# A minibinder against UPF0235 protein B5V00_15990

The surface that this binder covered on the bacterial UPF0235 protein B5V00_15990 had three parts: a loop bearing a serine and an arginine, a second loop built around two consecutive prolines and a valine, and a helical face where nonpolar side chains lay beside basic ones.

Target sequence: MPCLQSTADGVVLAILVQPRASRNQLVGMQGNELKVRLTSPPVEGAANKLCGRFFSKLFGIARGQVELIAGDKSRHKRLLLHGVSESDARRVLSEYLPSDS

Starting binder, 94 residues: PTLEESIQDFIDFFESQGLPSERKNIVKNLKAVAKLKKAGKKAAAIKKAEAHFVLKHEVLMDAWDKAGDSDEAREEALKERFAIIERILALLDQ

Predicted structure:
Amino acid sequence: MPCLQSTADGVVLAILVQPRASRNQLVGMQGNELKVRLTSPPVEGAANKLCGRFFSKLFGIARGQVELIAGDKSRHKRLLLHGVSESDARRVLSEYLPSDS
Amino acid sequence: PTLEESIQDFIDFFESQGLPSERKNIVKNLKAVAKLKKAGKKAAAIKKAEAHFVLKHEVLMDAWDKAGDSDEAREEALKERFAIIERILALLDQ
């Protein structure tokens, strides 16, 4: 999957955040990024915090295992999922992404 | 509207969404915010309000997920709630 990159510490997930949604939801792939709708209040840093919580719940890992490594002030973000393999991440995401290449 | 009126709007919003149990916690936290503002501690007041708003956002989203509210109902309610939040933060920043 182009949005996933294996590292020694886990897997890096490239996402594109669509703000001002009515619910938190995975949308699908857009280019090399996983598009996610996030409902976030107009509060500095809220989108990053809520993004971390969304993905920690999605992957069944602790909140501290989700690290924002790039895109602090951008809709284009990179998250390191500590202790998650690329194959496990593909399995979790396959529910939301159709089987296309 | 005043800071106090806007805080009351935030409390009333949660009651309108069927979450009256949140009233006590919201009152406690937003009174502390108002106290910090009155003491001239603008940055601390803003930071405390922001943290509280993020926590209550998650409470609201969880409640809506359980209730199965439509996307349309959520969107309308979020528009109202975000307007209240923006007003409070603007008043704190004065």
């Amino acid at each position: 999957m182009p949005c996933l990159q294996s590292t020694a510490d886990g897997v890096v997930l490239a996402i594109l955040v669509q703000p001002r949604a009515s619910r938190n939801q995975l949308v699908g792939m857009q280019g090399n990024e996983l598009k996610v709708r996030l409902t976030s209040p107009p509060v500095e840093g809220a989108a990053n915090k809520l993004c971390g919580r969304f993905f920690s719940k999605l992957f069944g890992i602790a909140r501290g295992q989700v690290e924002l490594i790039a895109g602090d002030k951008s809709r284009h973000k990179r998250l390191l999922l500590h202790g998650v393999s690329e194959s496990d991440a593909r399995r979790v995401l396959s529910e939301y992404l159709p089987s296309d290449s | 509207p005043t800071l106090e009126e806007s805080i009351q709007d935030f409390i009333d919003f949660f009651e309108s969404q069927g979450l009256p149990s949140e009233r006590k916690n919201i009152v406690k936290n937003l009174k502390a915010v108002a106290k910090l503002k009155k003491a001239g501690k603008k940055a601390a007041a803003i930071k405390k309000a922001e943290a509280h708003f993020v926590l209550k956002h998650e409470v609201l989203m969880d409640a809506w997920d359980k209730a199965g509210d439509s996307d349309e109902a959520r969107e309308e309610a979020l528009k109202e709630r975000f307007a209240i939040i923006e007003r409070i933060l603007a008043l704190l920043d004065q």

The binder's third helix lay across the target's proline loop, Thr39 to Glu44, and reached Ala46, Leu50 and Arg53 on the helical face. Its fourth helix ran from the target's Ser22 and Arg23 to Pro42. All structures and binding effects described here were predicted by computation, and none was measured in a laboratory.

Each round made one mutation in the parent sequence, meaning the best design up to that point. A mutation was carried forward only if it improved predicted binding.

## Round 1: Aspartate in place of Arg74

With aspartate in place of Arg74, predicted binding strength was lower than for the parent sequence. The arginine, in the binder's fourth helix, had rested against the target's Ser22 and Arg23 despite sharing the latter's positive charge. An acid might seem a better partner, but the variant could not be placed reliably on the target. The long side chain's packing may have outweighed the repulsion.

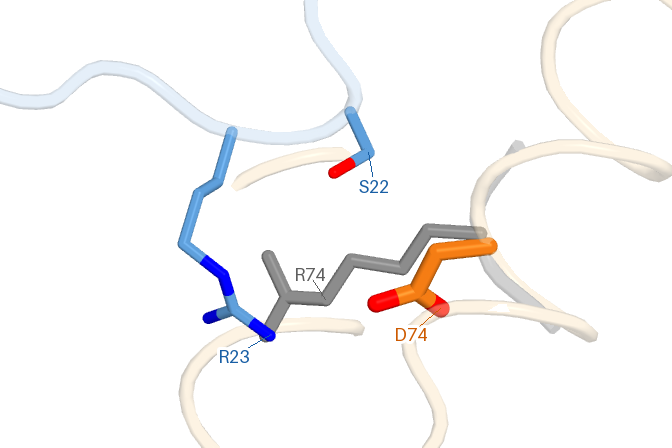
Aspartate (orange) in place of Arg74 (gray), with the variant laid onto the parent's pose and target Ser22 and Arg23 in blue. Throughout, dashed lines are the polar contacts of just the one model drawn; the text follows the consensus of the predictions, so the two can differ.

## Round 2: Aspartate in place of Leu55

Aspartate in place of Leu55 sent predicted binding up. The leucine, in the third helix, had made no lasting contact with the target, whereas the aspartate formed a salt bridge with target Arg53. Binder Val54 also gained contact with target Lys49. An idle position had apparently become useful by complementing the basic helical face, and the mutation was kept.

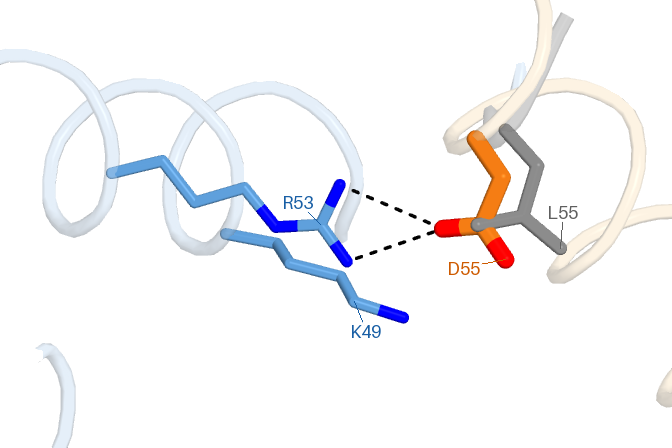
Aspartate in place of Leu55, with target Lys49 and Arg53.

## Round 3: Valine in place of Asp69

The binder carrying valine in place of Asp69 far outperformed the parent sequence in predicted binding. Either residue in this binder loop hydrogen-bonded to target Arg23 through the backbone, so the local contact did not explain the gain.

Elsewhere, binder His57 gained a hydrogen bond to target Thr39, and binder Glu58 a salt bridge with target Arg63, while binder Met61 and Leu78 lost contact with target Arg23 and Thr39, respectively. Valine, whose branching restricts the backbone, may have altered how the flanking helices settled. It joined Asp55 in the parent sequence.

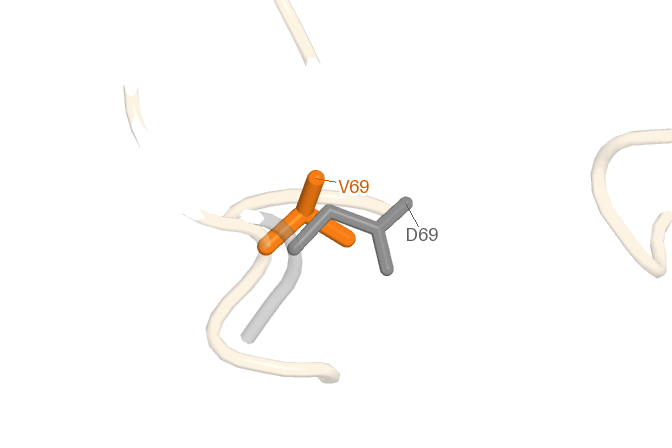
Valine in place of Asp69, with no target residue near enough to be drawn.

## Round 4: Leucine in place of Ile85

Relative to the parent sequence, the variant with leucine in place of Ile85 was predicted to bind far worse. Isoleucine in the fourth helix had fitted against target Pro42, but leucine only grazed Pro41 and Pro42. Since the two side chains are isomers, the fit probably depended on where they branched.

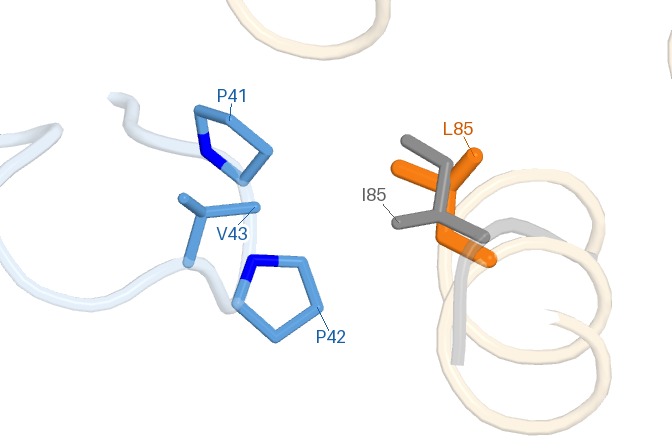
Leucine in place of Ile85, with target Pro41, Pro42 and Val43.

## Round 5: Tyrosine in place of Val54

When tyrosine was put in place of Val54, computed affinity fell sharply. From the third helix, valine had touched the target's Val43, Ala46 and Leu50. Tyrosine met Ala46, Lys49 and Leu50 but missed Val43. The salt bridge from binder Asp55 to target Arg53 also disappeared, as did the contacts of binder His57 with target Ser40 and binder Arg74 with target Arg23. Such scattered losses suggested that the large ring had shifted the binder.

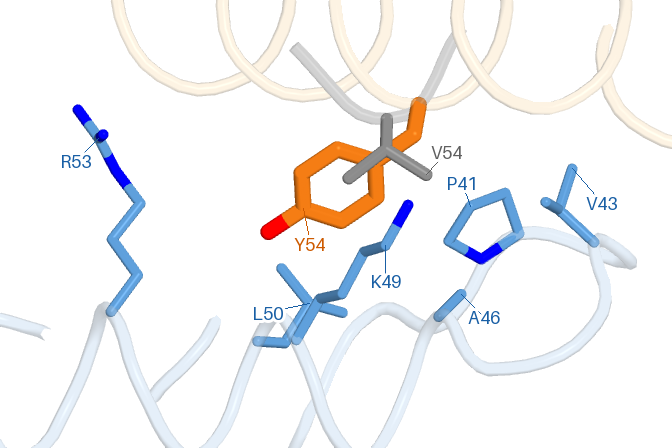
Tyrosine in place of Val54, with target residues including Val43, Ala46, Lys49 and Leu50.

## Round 6: Phenylalanine in place of Leu78

Modelled binding was weaker with phenylalanine in place of Leu78 than for the parent sequence. Both side chains reached target Ser22 from the fourth helix, so the ring found no new partner. Binder Met61 and Asp71 gained contact with target Arg23 and Ser22, respectively, but binder His57 lost a hydrogen bond to target Thr39, perhaps the costlier change.

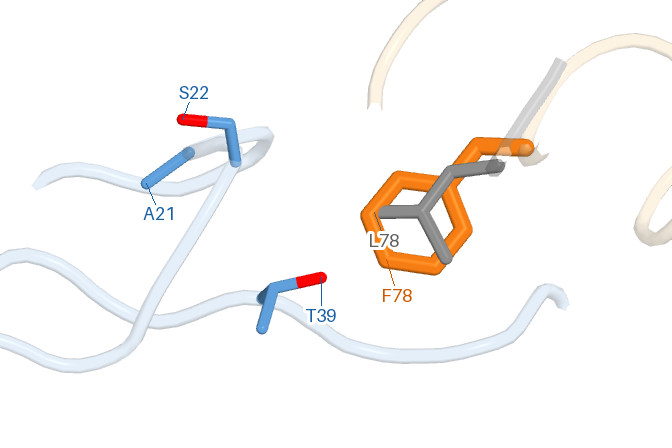
Phenylalanine in place of Leu78, with target Ala21, Ser22 and Thr39.

## Round 7: Histidine in place of Arg74

Histidine in place of Arg74 brought predicted binding down steeply. The shorter, mostly neutral side chain removed the like-charge pairing but hardly reached target Ser22 and Arg23, against which arginine had lain. Binder Leu78 gained contact with target Thr39, yet binder Asp55 lost its salt bridge and binder His57 loosened its hold on target Thr39 and Ser40. As with aspartate, reach appeared to matter more than charge.

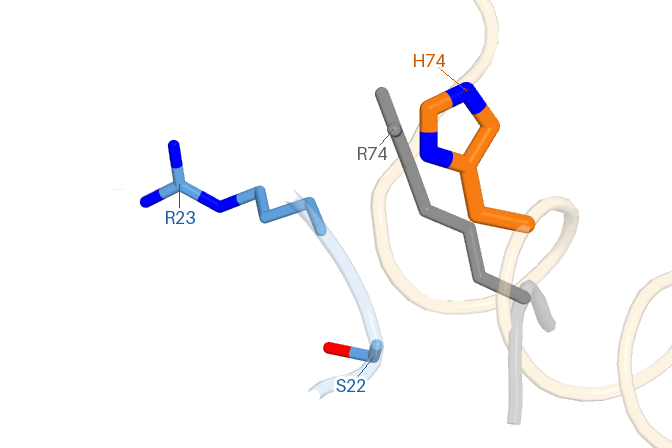
Histidine in place of Arg74, with target Ser22 and Arg23.

## Round 8: Arginine in place of Asp65

The binder with arginine in place of Asp65 fell far short of the parent sequence in computed binding. The aspartate, in the third helix, had just brushed target Arg23, and the arginine found no steady partner. Binder Met61 gained contact with Arg23, but binder Val69 and Arg74 both lost theirs, and His57 lost a hydrogen bond to target Thr39. Removing a negative charge and adding a positive one may have unsettled the target's arginine.

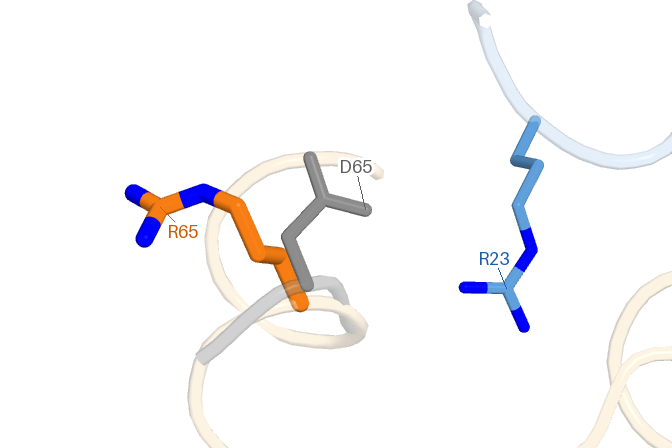
Arginine in place of Asp65, with target Arg23.

## Round 9: Arginine in place of Asp71

Compared with the parent sequence, the variant with arginine in place of Asp71 was predicted to bind much more weakly. The aspartate, early in the fourth helix, had formed a salt bridge with target Arg23. No dependable bound arrangement emerged for the variant, plausibly because an attraction had become a repulsion where binder Arg74 already supplied positive charge.

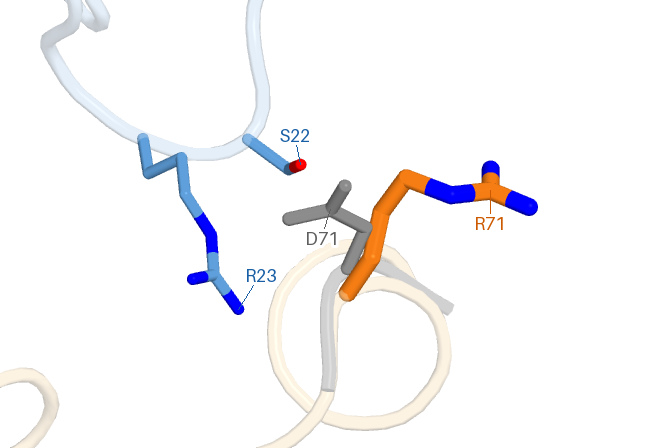
Arginine in place of Asp71, with target Ser22 and Arg23.

## Round 10: Leucine in place of Phe53

When leucine was put in place of Phe53, predicted affinity dropped a long way. The third-helix ring had covered target Val43, which leucine scarcely reached. The binder gained a salt bridge from Asp62 to target Arg53 but lost the one from Asp55. Its Val54 and His57 parted from target Leu50 and Ser40, respectively, and its Glu50 approached the like-charged target Glu44. The ring may have helped to seat the whole helix.

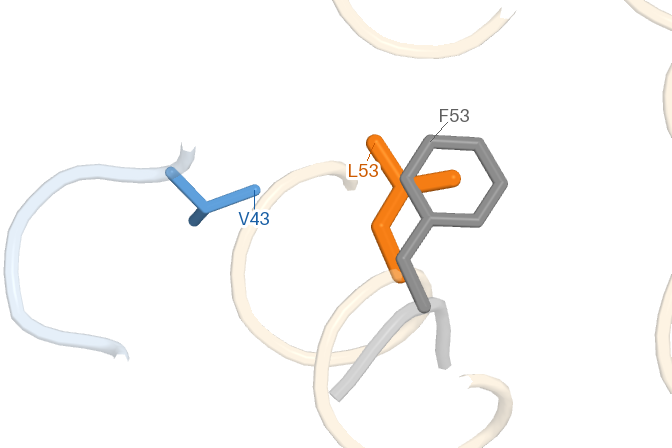
Leucine in place of Phe53, with target Val43.

## Round 11: Leucine in place of His57

Predicted binding strength with leucine in place of His57 was far below that of the parent sequence. This third-helix histidine had hydrogen-bonded to both the backbone and the side chain of target Thr39 while nestling against Ser40, Pro41 and Leu50. The variant's position on the target was uncertain, probably because leucine's side chain could offer packing but no hydrogen bonds.

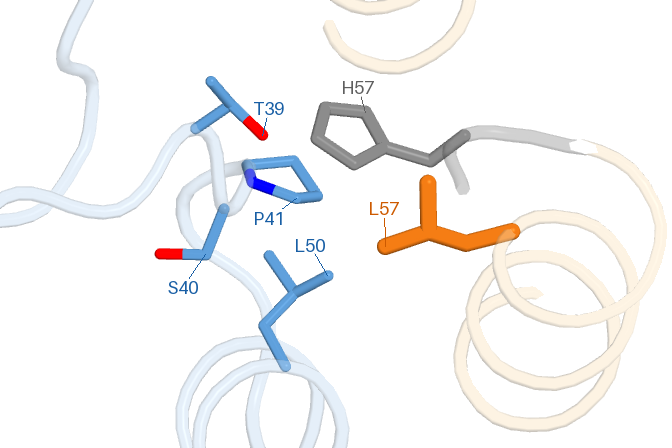
Leucine in place of His57, with target Thr39, Ser40, Pro41 and Leu50.

## Round 12: Phenylalanine in place of Leu89

Phenylalanine in place of Leu89 lowered modelled binding greatly. The leucine, late in the fourth helix, had only skimmed target Pro42 and Val43, and the ring made fuller contact with Val43. However, binder Glu50 came close to target Glu44, and binder His57 lost a hydrogen bond to target Thr39. Extra packing at the edge seemed to come at the expense of the centre.

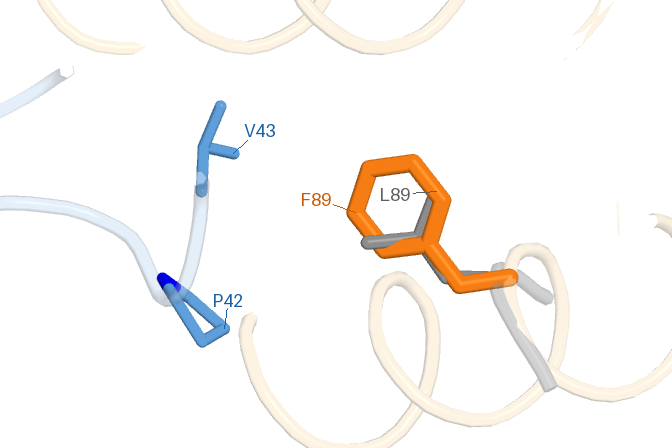
Phenylalanine in place of Leu89, with target Pro42 and Val43.

## Round 13: Asparagine in place of Ile85

The binder carrying asparagine in place of Ile85 underperformed the parent sequence by a wide margin in predicted binding. Isoleucine had presented a hydrocarbon surface to target Pro42, and with the polar amide no trustworthy complex was obtained. Taken with the leucine result, this suggested that the site needed both nonpolar character and a particular shape.

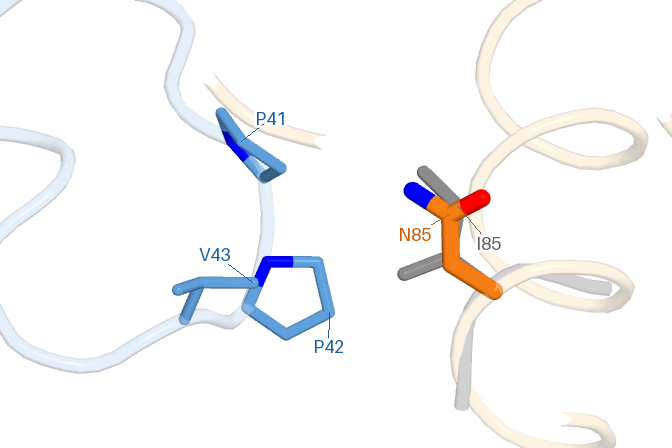
Asparagine in place of Ile85, with target Pro41, Pro42 and Val43.

## Round 14: Alanine in place of Asp65

Relative to the parent sequence, alanine in place of Asp65 gave far poorer computed binding. The aspartate's faint contact with target Arg23 vanished, along with a hydrogen bond from binder His57 to target Thr39 and the salt bridge from binder Glu58 to target Arg63. Because small, neutral alanine was damaging, as arginine had been, the acid itself probably mattered, perhaps by offsetting nearby positive charge.

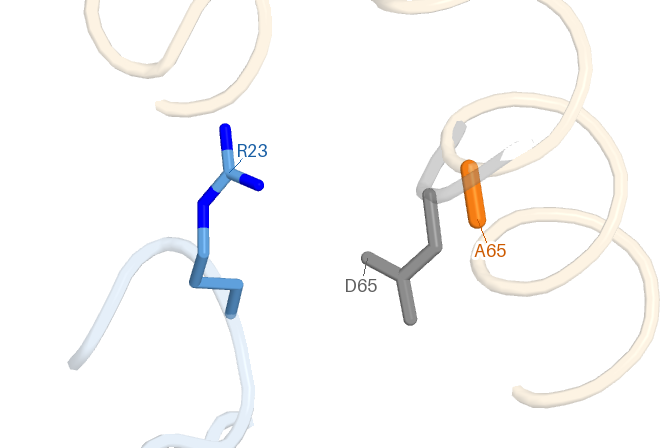
Alanine in place of Asp65, with target Arg23.

## Round 15: Leucine in place of Phe82

When leucine was put in place of Phe82, predicted affinity fell heavily. From the fourth helix, the phenylalanine had spanned target Ser40, Pro41 and Pro42. Branched leucine may have fitted this stretch less well than a flat ring, although the variant's placement was too doubtful to show its contacts.

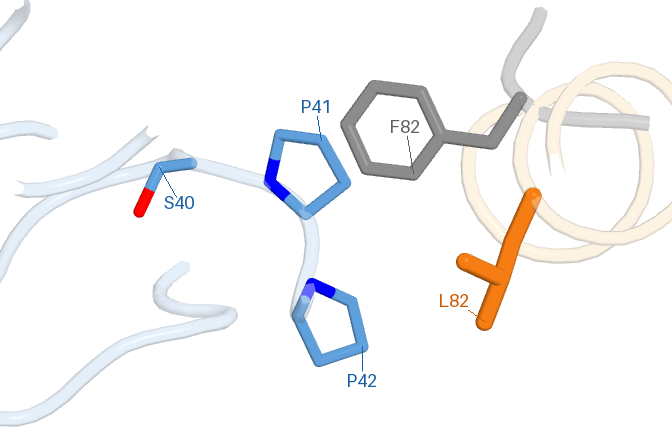
Leucine in place of Phe82, with target Ser40, Pro41 and Pro42.

## Round 16: Methionine in place of His57

Computed binding with methionine in place of His57 was much weaker than for the parent sequence. Flexible methionine might have filled the space beside target Pro41 and Leu50, but it could not reproduce histidine's hydrogen bonds to Thr39. As with leucine, the bound arrangement was left unresolved, supporting the inference that the polar ring helped to position the binder.

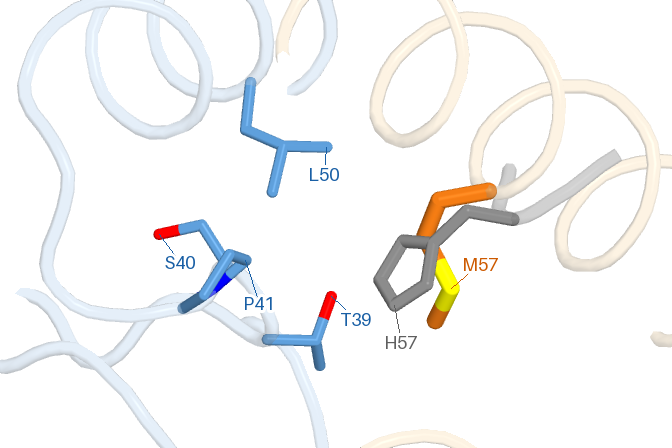
Methionine in place of His57, with target Thr39, Ser40, Pro41 and Leu50.

## Round 17: Tyrosine in place of Glu86

With tyrosine in place of Glu86, predicted binding went down. Both residues leaned on target Pro42 from the fourth helix, and no other contact changed. Aromatic rings often stack well against proline, but no benefit appeared here, and the contacts did not account for the decline.

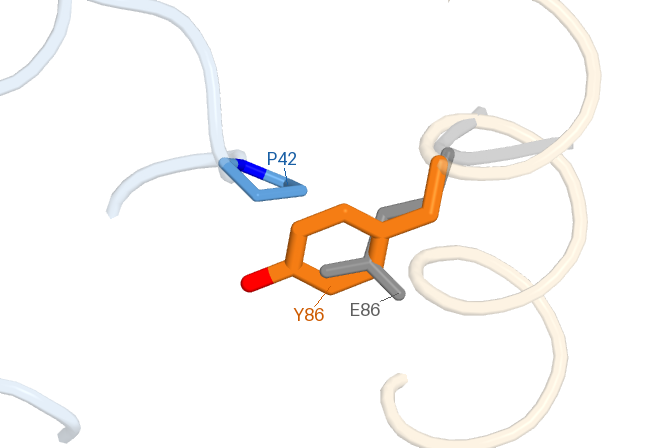
Tyrosine in place of Glu86, with target Pro42.

## Round 18: Asparagine in place of Phe82

The binder carrying asparagine in place of Phe82 surpassed the parent sequence in predicted binding, and the mutation was kept. Asparagine retained contact with target Pro42 while giving up Ser40 and Pro41, so the contacts alone did not explain the improvement. Phenylalanine and asparagine both end in flat groups, unlike leucine, and a small polar one may have sat more comfortably beside the loop's backbone.

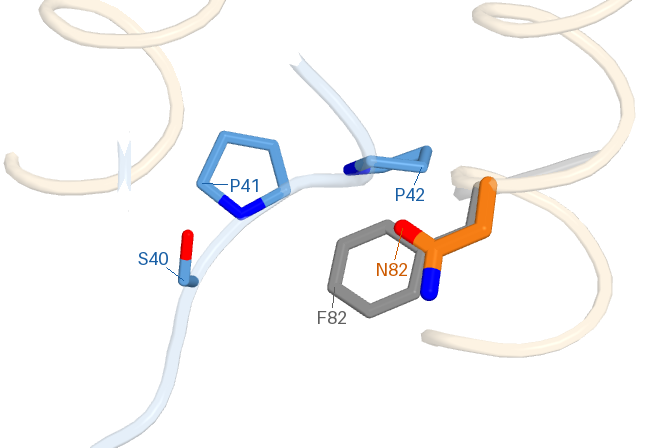
Asparagine in place of Phe82, with target Ser40, Pro41 and Pro42.

## Round 19: Leucine in place of Arg81

Against the parent sequence, which now included Asn82, the variant with leucine in place of Arg81 was predicted to bind worse. The fourth-helix arginine had lightly touched target Ser40 and Pro41, whereas leucine made no consistent contact. Binder Val54 gained contact with target Val43, but hydrogen bonds were lost from binder His57 to the target's Thr39 backbone and from binder Asp71 to target Ser22. The arginine may have supported these indirectly.

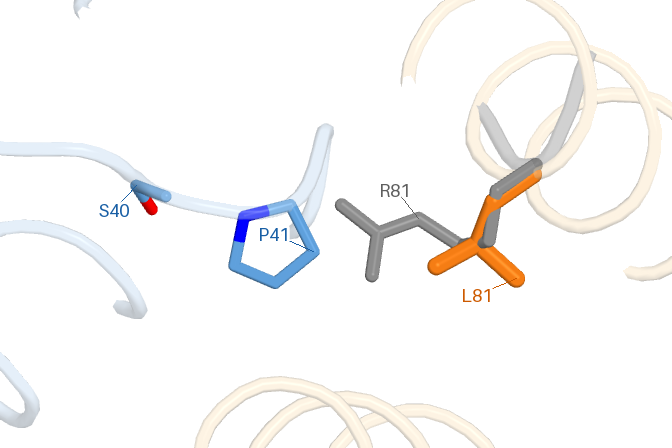
Leucine in place of Arg81, with target Ser40 and Pro41.

## The resulting design

The best design of the series carried aspartate in place of Leu55, valine in place of Asp69 and asparagine in place of Phe82. It was predicted to bind far better than the starting binder, and its interface was modelled with confidence.

Final sequence: PTLEESIQDFIDFFESQGLPSERKNIVKNLKAVAKLKKAGKKAAAIKKAEAHFVDKHEVLMDAWDKAGVSDEAREEALKERNAIIERILALLDQ

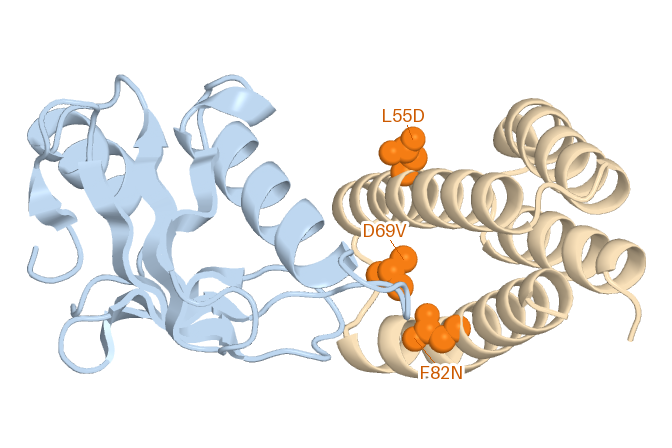
The whole final complex, with the target in pale blue, the binder in pale orange and the side chains that differ from the start as orange spheres.

## What this target wants from a binder

At the target's proline loop, the predictions favored a binder with histidine at position 57 to hydrogen-bond with Thr39, phenylalanine at 53 to cover Val43, and isoleucine at 85 to fit Pro42. At binder position 82, asparagine ranked above phenylalanine and leucine far below it, so hydrophobicity alone was a poor guide.

On the helical face, they favored a compact binder Val54 against target Ala46 and Leu50, flanked by acids: Asp55 for target Arg53, and Glu58 for target Arg53, Lys57 and Arg63. Around target Arg23, they favored acids at binder positions 65 and 71, the long arginine at 74, and valine in the loop at 69.

The predictions argued against new aromatic rings at binder positions 54, 78, 86 and 89, further positive charge near target Arg23, and nonpolar replacements for binder His57. They also counselled care with binder Asp65 and Arg81, whose replacement lowered predicted binding even though they made little direct contact with the target.